# Reading a minibinder interface on a hydrogenase maturation protease

The target was a hydrogenase maturation protease from unclassified Theionarchaea, possibly a single domain of it.

Target sequence: MAGKRNQGSRKENQIKEKEKDKSILVLGIGNPILTDDAVGILVVRELHNIDADVEEAAIGGMSLLDLILGYDTVIIVDAVKSPSKEKGRKSNEKGKGKKMPGTVSILQEHEIKRALHASSTHDVSFSEALELGRNLFPDEMPSTIIVIGIEVQDTETFSEIPTEPVRNAIPEAARMITELAETLRSHP

Starting minibinder, 67 residues: QPSIQFMIKKIIKLLKQIIKAAQSPDDDEDKRKKLAELIDILKFLIKQIKSIVRNRKKRRRKRRKSN

Modelled complex:
């Protein structure tokens, strides 16, 4: 085999093989008894015919490493809060775009701190857990991590039913995740 | 099945012990011996986690082929 296998490009064949065997995890994070805080979990429960593993988690931090090691791509679904909703404090975060409850978006790296559970700091923050994982397990860490946020308005009321705008966002988020997973398998 | 989260907690505790031993006023030979023991344990735990991840990947590939 002196160099070429066939008429097709070897690089194109390698890319197609990686895409076919790519392992994808969709991870919903939340608390199912605190109204909108359940949204990440409820979204992933709506994923019925996705070519990905689907898992639920209650909290972030170091427990996320247990779930994500060994996957090529991880899609995290979590609630996000507007900074102006801080309890007992005046908000001094002017100039930030406020998103309405029920808005579904892919979070940029600087926005991940707004994710309620992925950014949680029980023992170690999400960013610290990722840094530790990359240092200790560079070959086992996902090459792609995507965080999908759903803007929430009530995470303190004791209820298994989200508020209406958040509840209406669940099917939209599930469709977005399904399409995203299909796109990631088709395109590098 | 062993939990990677549990082993990572052990790794963090072990890293703290390594830092403490490195900062100890003990004799250099005793310090070197203690550090070598702790580092060997650290390497073992990392290897175990990698093995668990590898086995999980194998199970996922078999399940996908069965479907």
């Amino acid at each position: 085999m002196a160099g070429k296998r066939n008429q097709g490009s070897r690089k194109e064949n390698q890319i197609k093989e990686k895409e076919k065997d790519k392992s994808i995890l969709v991870l919903g994070i939340g608390n199912p008894i605190l109204t909108d805080d359940a949204v990440g979990i409820l979204v992933v429960r709506e994923l019925h015919n996705i070519d990905a593993d689907v898992e639920e988690a209650a909290i972030g931090g170091m427990s996320l490493l247990d779930l994500i090691l060994g996957y090529d791509t991880v899609i995290i679904v979590d609630a996000v809060k507007s900074p102006s909703k801080e309890k007992g404090r005046k908000s001094n975060e002017k100039g930030k775009g406020k998103k309405m409850p029920g808005t579904v978006s892919i979070l940029q790296e600087h926005e991940i701190k707004r994710a309620l559970h992925a950014s949680s700091t029980h023992d170690v923050s999400f960013s610290e857990a990722l840094e530790l994982g990359r240092n200790l397990f560079p070959d086992e860490m996902p090459s792609t991590i995507i965080v999908i946020g759903i803007e929430v308005q009530d995470t303190e009321t004791f209820s298994e039913i989200p508020t209406e705008p958040v509840r209406n966002a669940i099917p939209e988020a599930a469709r977005m995740i399904t399409e995203l997973a299909e796109t990631l398998r088709s395109h590098p | 099945q062993p939990s990677i989260q549990f082993m990572i907690k052990k790794i963090i505790k072990l890293l703290k012990q390594i830092i403490k031993a490195a900062q100890s006023p003990d004799d250099d030979e005793d310090k070197r011996k203690k550090l070598a023991e702790l580092i060997d344990i650290l390497k073992f735990l990392i290897k175990q986690i990698k093995s668990i991840v590898r086995n999980r990947k194998k199970r996922r590939r078999k399940r996908r082929k069965s479907n």

All structures and binding outcomes described here came from computer prediction, and none was measured.

The binder lay against the target with two helices. On helix 1, Ile4, Gln5, Ile8 and Ile12 covered the target's Met62, Ser63, Leu65, Asp66 and Leu132. On helix 2, Ile46 and Ile49 rested on the target's Phe137, and farther along, Arg56, Arg63 and Arg64 formed salt bridges with the target's Asp66, Asp53 and Asp51, respectively.

Each round altered the current lead, the best design up to that point, and was judged against it. All substitutions were in the binder.

## Round 1: K9H + I49L

Lys9, on helix 1, had no steady target contact, while Ile49, on helix 2, lay against the target's Phe137. Together, the substitutions were predicted to weaken binding greatly, and the starting design remained the lead. The variant could not be placed reliably on the target. Leucine branches differently from isoleucine and may have fitted poorly, but the histidine could also have been responsible.

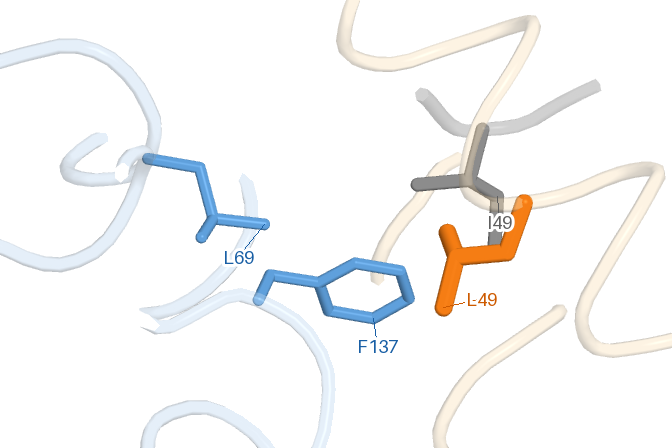
I49L beside the target's Leu69 and Phe137, with the old side chain gray, the new one orange and target residues blue. In every panel, a dashed line is a polar contact in that particular model; a bond that most other predictions lack is treated as absent in the text.

## Round 2: R64W

Arg64, late in helix 2, paired with the target's Asp51 but also sat near the like-charged Arg185. With tryptophan there, predicted affinity was lower, and the substitution was dropped. No dependable binding position emerged. Losing the salt bridge and putting a bulky ring among charged residues probably cost more than relieving the repulsion gained.

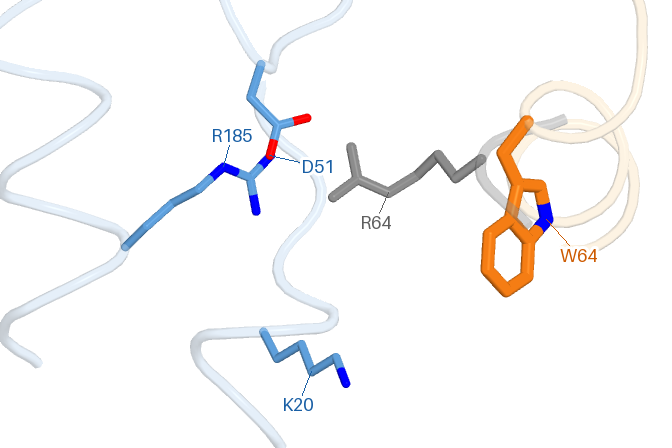
R64W overlaid on the earlier design's pose, near the target's Lys20, Asp51 and Arg185.

## Round 3: I12V + K57E

Ile12, on helix 1, touched the target's Met62 and Leu132, and Lys57, on helix 2, leaned on the target's Gly70. This variant was expected to be a much weaker binder and was discarded. Its placement was uncertain. Valine may have left a hydrophobic patch underfilled, or glutamate may have been repelled by this acidic face of the target.

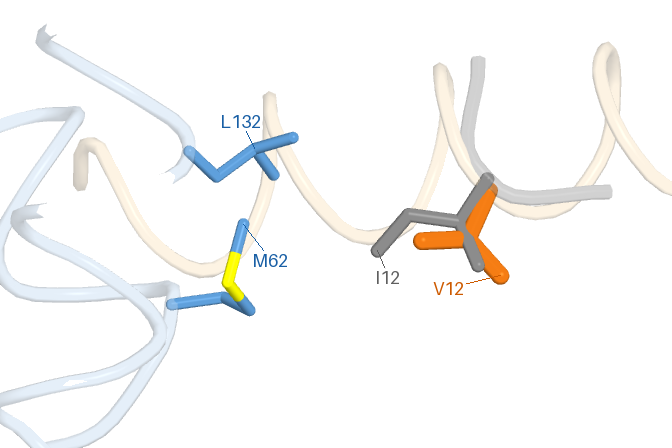
I12V superimposed on the earlier pose, with the target's Met62 and Leu132.

## Round 4: I11E + R64F

Ile11, on helix 1, only grazed the target's Leu136 and Phe137, while Arg64 held its salt bridge to the target's Asp51. The pair was predicted to diminish binding sharply, so the lead stayed. The complex had no trustworthy arrangement. Phenylalanine removed the same charge as tryptophan had, and glutamate brought a charge near hydrophobic residues; either could have hurt.

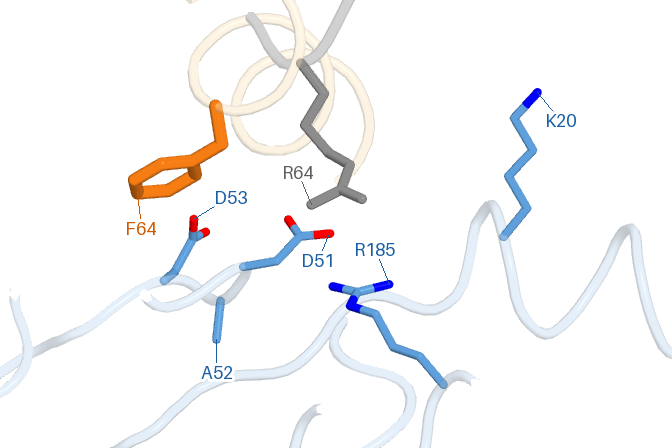
R64F laid over the earlier pose, among the target's Lys20, Asp51, Ala52, Asp53 and Arg185.

## Round 5: I12Y

Tyrosine replaced Ile12, which had rested on the target's Met62 and Leu132. The substitution was predicted to strengthen binding, and this variant became the current lead. Tyr12 packed against Val124 in a target loop, and the binder's Gln5 gained a hydrogen bond to the target's Ser63. The longer aromatic side chain apparently reached surface that isoleucine could not.

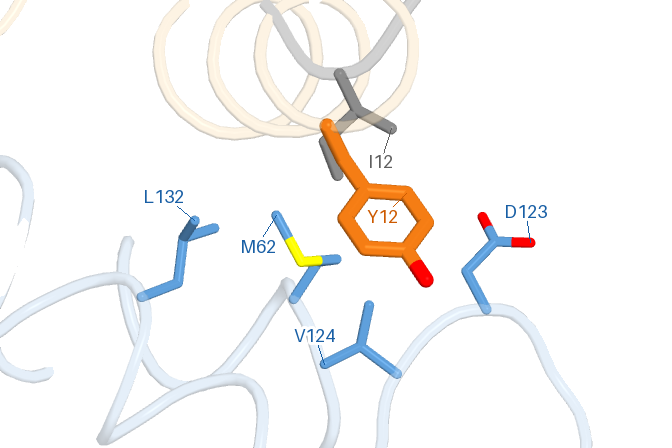
I12Y with the target's Met62, Asp123, Val124 and Leu132.

## Round 6: I11E

Glutamate alone now replaced Ile11, at the fringe of the target's Leu136 and Phe137. Predicted affinity was far lower, and isoleucine was kept. With no reliable pose, the cause had to be inferred: a carboxylate is costly to bury in hydrophobic surroundings. This substitution might have been enough to explain round 4, although the lead had since changed.

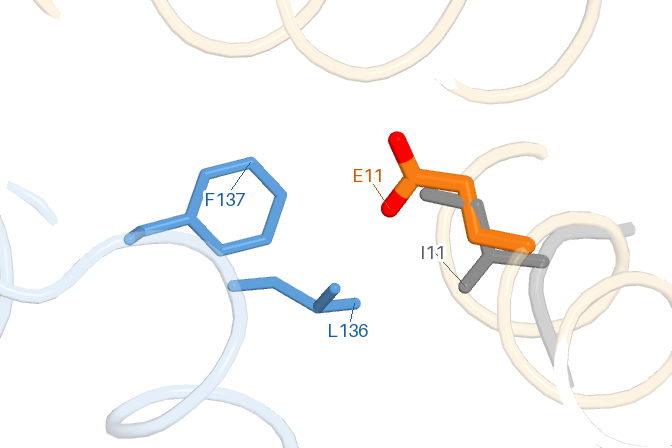
I11E next to the target's Leu136 and Phe137.

## Round 7: I11Y + R60M

Ile11 lightly brushed the target's Leu136 and Phe137, while Arg60, on helix 2, packed against and hydrogen-bonded to the target's Tyr71. A much weaker binder was expected from this combination, which was set aside. The variant found no convincing position. Methionine could not reproduce arginine's hydrogen bonding, and tyrosine may have crowded position 11, but their effects could not be separated.

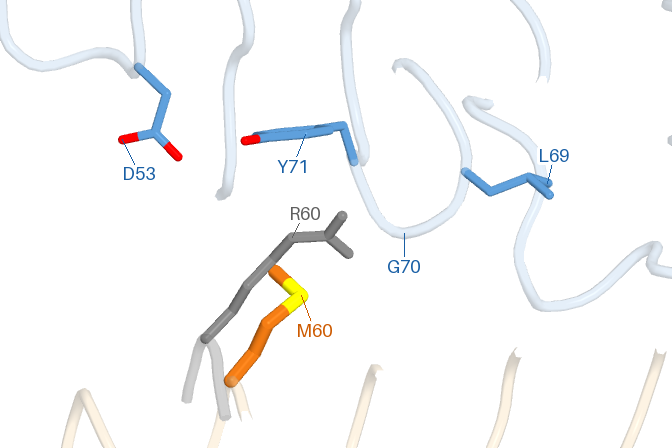
R60M near the target's Asp53, Leu69, Gly70 and Tyr71.

## Round 8: I11F

Phenylalanine took the place of Ile11, with its marginal contact to the target's Leu136 and Phe137. It was predicted to weaken binding severely, leaving the lead unchanged. Again the placement was unreliable. Hydrophobicity alone was evidently insufficient, and Ile11's sparse target contacts did not explain its sensitivity. Perhaps its compact, nonpolar shape supported the packing between the binder's own helices.

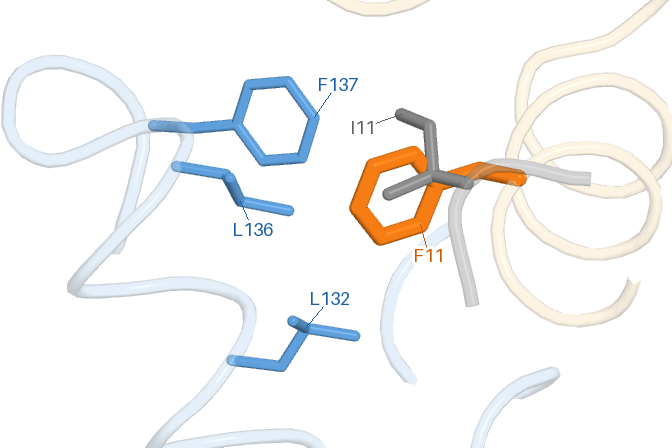
I11F beside the target's Leu132, Leu136 and Phe137.

## Round 9: L15M

Leu15, on helix 1, made only glancing contact with the target's Leu132 and Leu136. Methionine left predicted affinity about the same and was not adopted. Met15 packed more fully against both leucines, but the binder's Gln5 lost its hydrogen bond to the target's Ser63. The gain and loss may have offset each other.

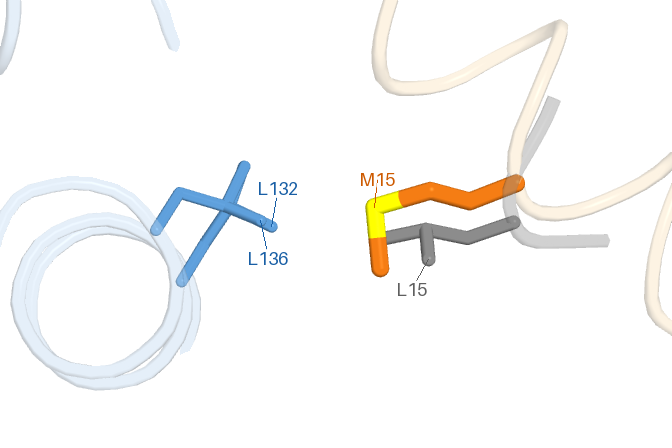
L15M with the target's Leu132 and Leu136.

## Round 10: I8L

Ile8, on helix 1, sat against the target's Met62, Leu65 and Asp66. Leucine was predicted to boost binding and joined Tyr12 in the current lead. Leu8 kept those contacts and also reached the target's Phe137, although the hydrogen bond from the binder's Gln5 to Ser63 disappeared. Moving the side-chain branch one carbon outward probably filled this hydrophobic space better.

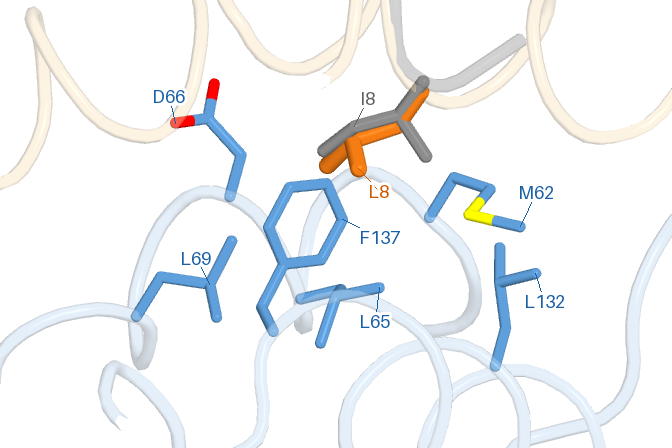
I8L among the target's Met62, Leu65, Asp66, Leu69, Leu132 and Phe137.

## Round 11: L8K

Lysine replaced Leu8, which touched the target's Met62, Leu65, Asp66 and Phe137. Predicted affinity was much lower, so leucine stayed. No credible binding arrangement was found. Despite the nearby aspartate, the site was mostly nonpolar, and stripping water from a charged amine there was probably too costly.

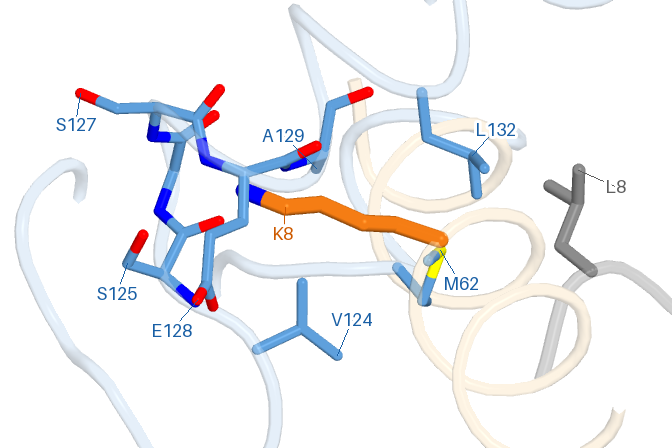
L8K overlaid on the earlier pose, with target residues including Met62, Val124, Glu128 and Leu132.

## Round 12: I4V + I49V

Ile4, early in helix 1, contacted the target's Asp66, and Ile49 contacted the target's Phe137. The variant was expected to bind about as well as the current lead, which was retained. Both valines preserved those contacts. Elsewhere, the binder's Gln5 regained its hydrogen bond to Ser63, and its Arg54 formed a salt bridge with the target's Glu140. Slightly smaller side chains with the same branching seemed tolerable, at least together.

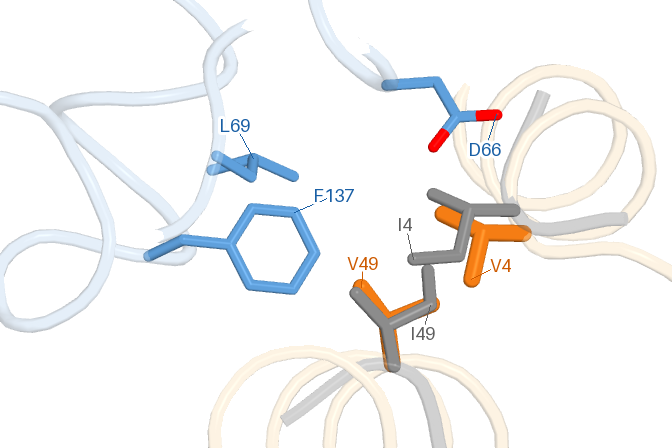
I49V and I4V with the target's Asp66, Leu69 and Phe137.

## Round 13: Q5R + Y12W

On helix 1, Gln5 packed against the target's Ser63 and Asp66, with a backbone hydrogen bond to Asp66. Tyr12 by now touched the target's Met62 and Val124. This variant was expected to be a stronger binder, and both substitutions entered the current lead.

Arg5 kept glutamine's contacts, added packing on Met62 and hydrogen-bonded to Ser63. Trp12 kept tyrosine's contacts and extended to the target's Glu128 and Leu132. A long hydrogen-bond donor and a broader ring each plausibly helped, but neither was tested alone.

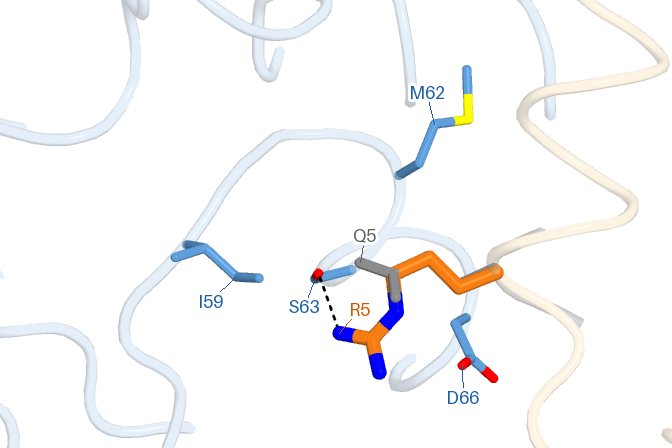
Q5R near the target's Ile59, Met62, Ser63 and Asp66.

## Round 14: I4P

Proline replaced Ile4, which lay against the target's Asp66. It was predicted to diminish binding and was rejected. Pro4 scarcely reached Asp66, and the binder's Ser3 lost its hydrogen bond to that residue. The binder's Lys9 and Trp12 also lost contact with the target's Met62 and Glu128, respectively. Proline's constrained backbone may have shifted the start of helix 1, a disturbance valine would not cause.

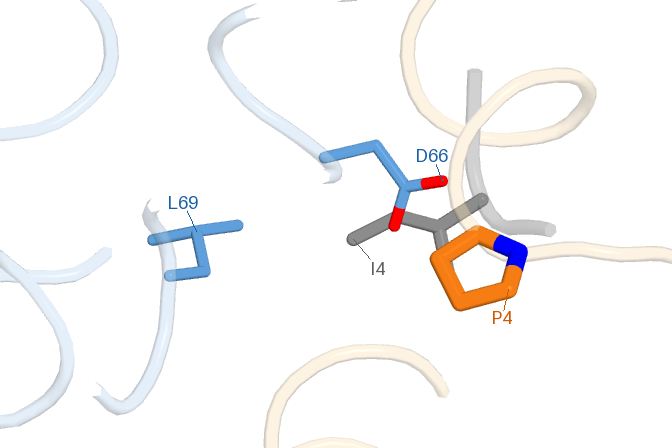
I4P with the target's Asp66 and Leu69.

## Round 15: I46F + R64Q

Ile46, on helix 2, packed against the target's Leu136 and Phe137. In this lead, Arg64 only skimmed the target's Lys20, Asp21, Lys22 and Asp51. The pair was predicted to weaken binding greatly and was not kept.

Phe46 retained isoleucine's partners, Gln64 brushed the target's Asp21 and Arg185, and the binder's Lys9 gained a salt bridge to the target's Asp123. These contacts did not explain the decline, though added bulk or lost charge might have contributed.

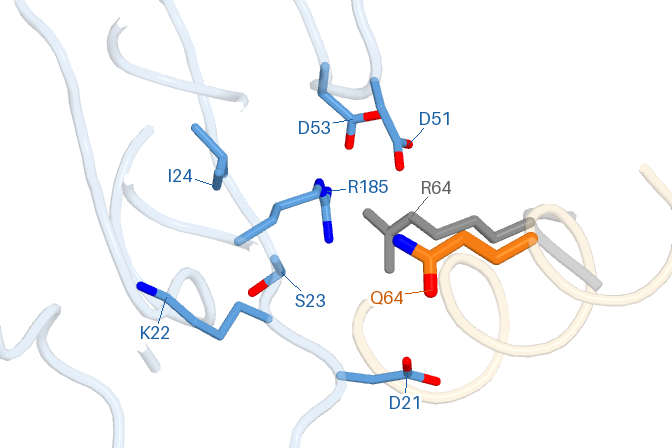
R64Q among target residues including Asp21, Lys22, Asp51, Asp53 and Arg185.

## Round 16: I49Y

Tyrosine replaced Ile49, the helix 2 neighbor of the target's Phe137. Predicted affinity was far lower, and the lead stood. Tyr49 packed on the target's Leu69 and Phe137 and hydrogen-bonded to Asp66. Meanwhile, the binder's Ser3 and Ile4 lost their contacts with Asp66, and Arg5 lost its packing on the target's Ser63. The large ring probably won its new contacts by displacing helix 1.

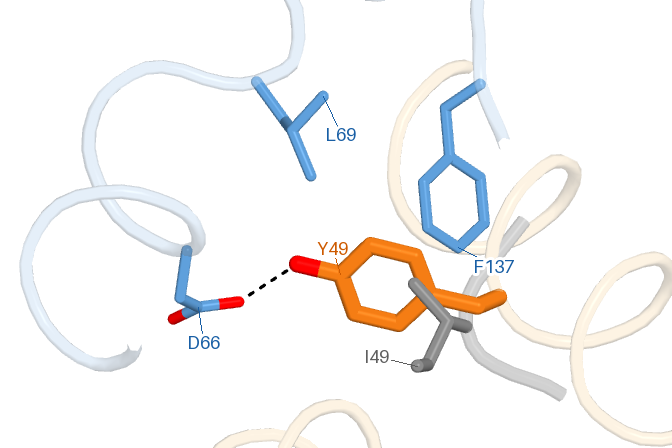
I49Y with the target's Asp66, Leu69 and Phe137.

## The resulting design

The best design overall came from round 13 and differed from the start by Q5R + I8L + I12W. It was expected to be a much stronger binder than the starting design, and its interface was modelled with confidence.

Final sequence: QPSIRFMLKKIWKLLKQIIKAAQSPDDDEDKRKKLAELIDILKFLIKQIKSIVRNRKKRRRKRRKSN

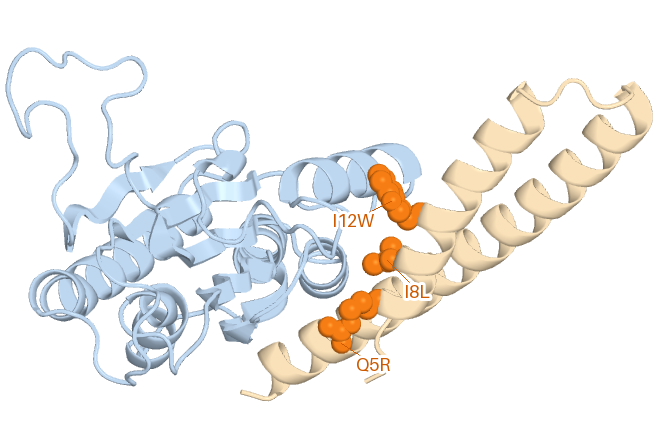
The whole final complex, with the target pale blue, the binder pale orange and side chains that differ from the start as orange spheres.

## What this target wants from a binder

The predictions favored a well-filled hydrophobic center. On helix 1, that meant leucine at position 8, between the target's Met62, Leu65 and Phe137, and a large aromatic at position 12, reaching the target's Val124. Arginine at position 5 suited the target's Ser63 and Asp66, although its benefit was seen only alongside Trp12. Compact branched side chains were favored at positions 4, 11 and 49, and isoleucine remained the safer choice at 46.

Around that center, the modelled interface relied on positive, hydrogen-bonding side chains. The binder's Arg54 paired with the target's Glu140, Arg56 with Asp66, and Arg60 and Arg63 with Asp53, while Arg60 also engaged Tyr71. Most of these were not tested individually. No variant that replaced Arg64 matched its lead.

The predictions argued against lysine at position 8, glutamate or aromatic rings at 11, proline at 4, tyrosine at 49 and tryptophan at 64. Above all, they favored added contacts that left helix 1 seated against the target's Met62 and Asp66.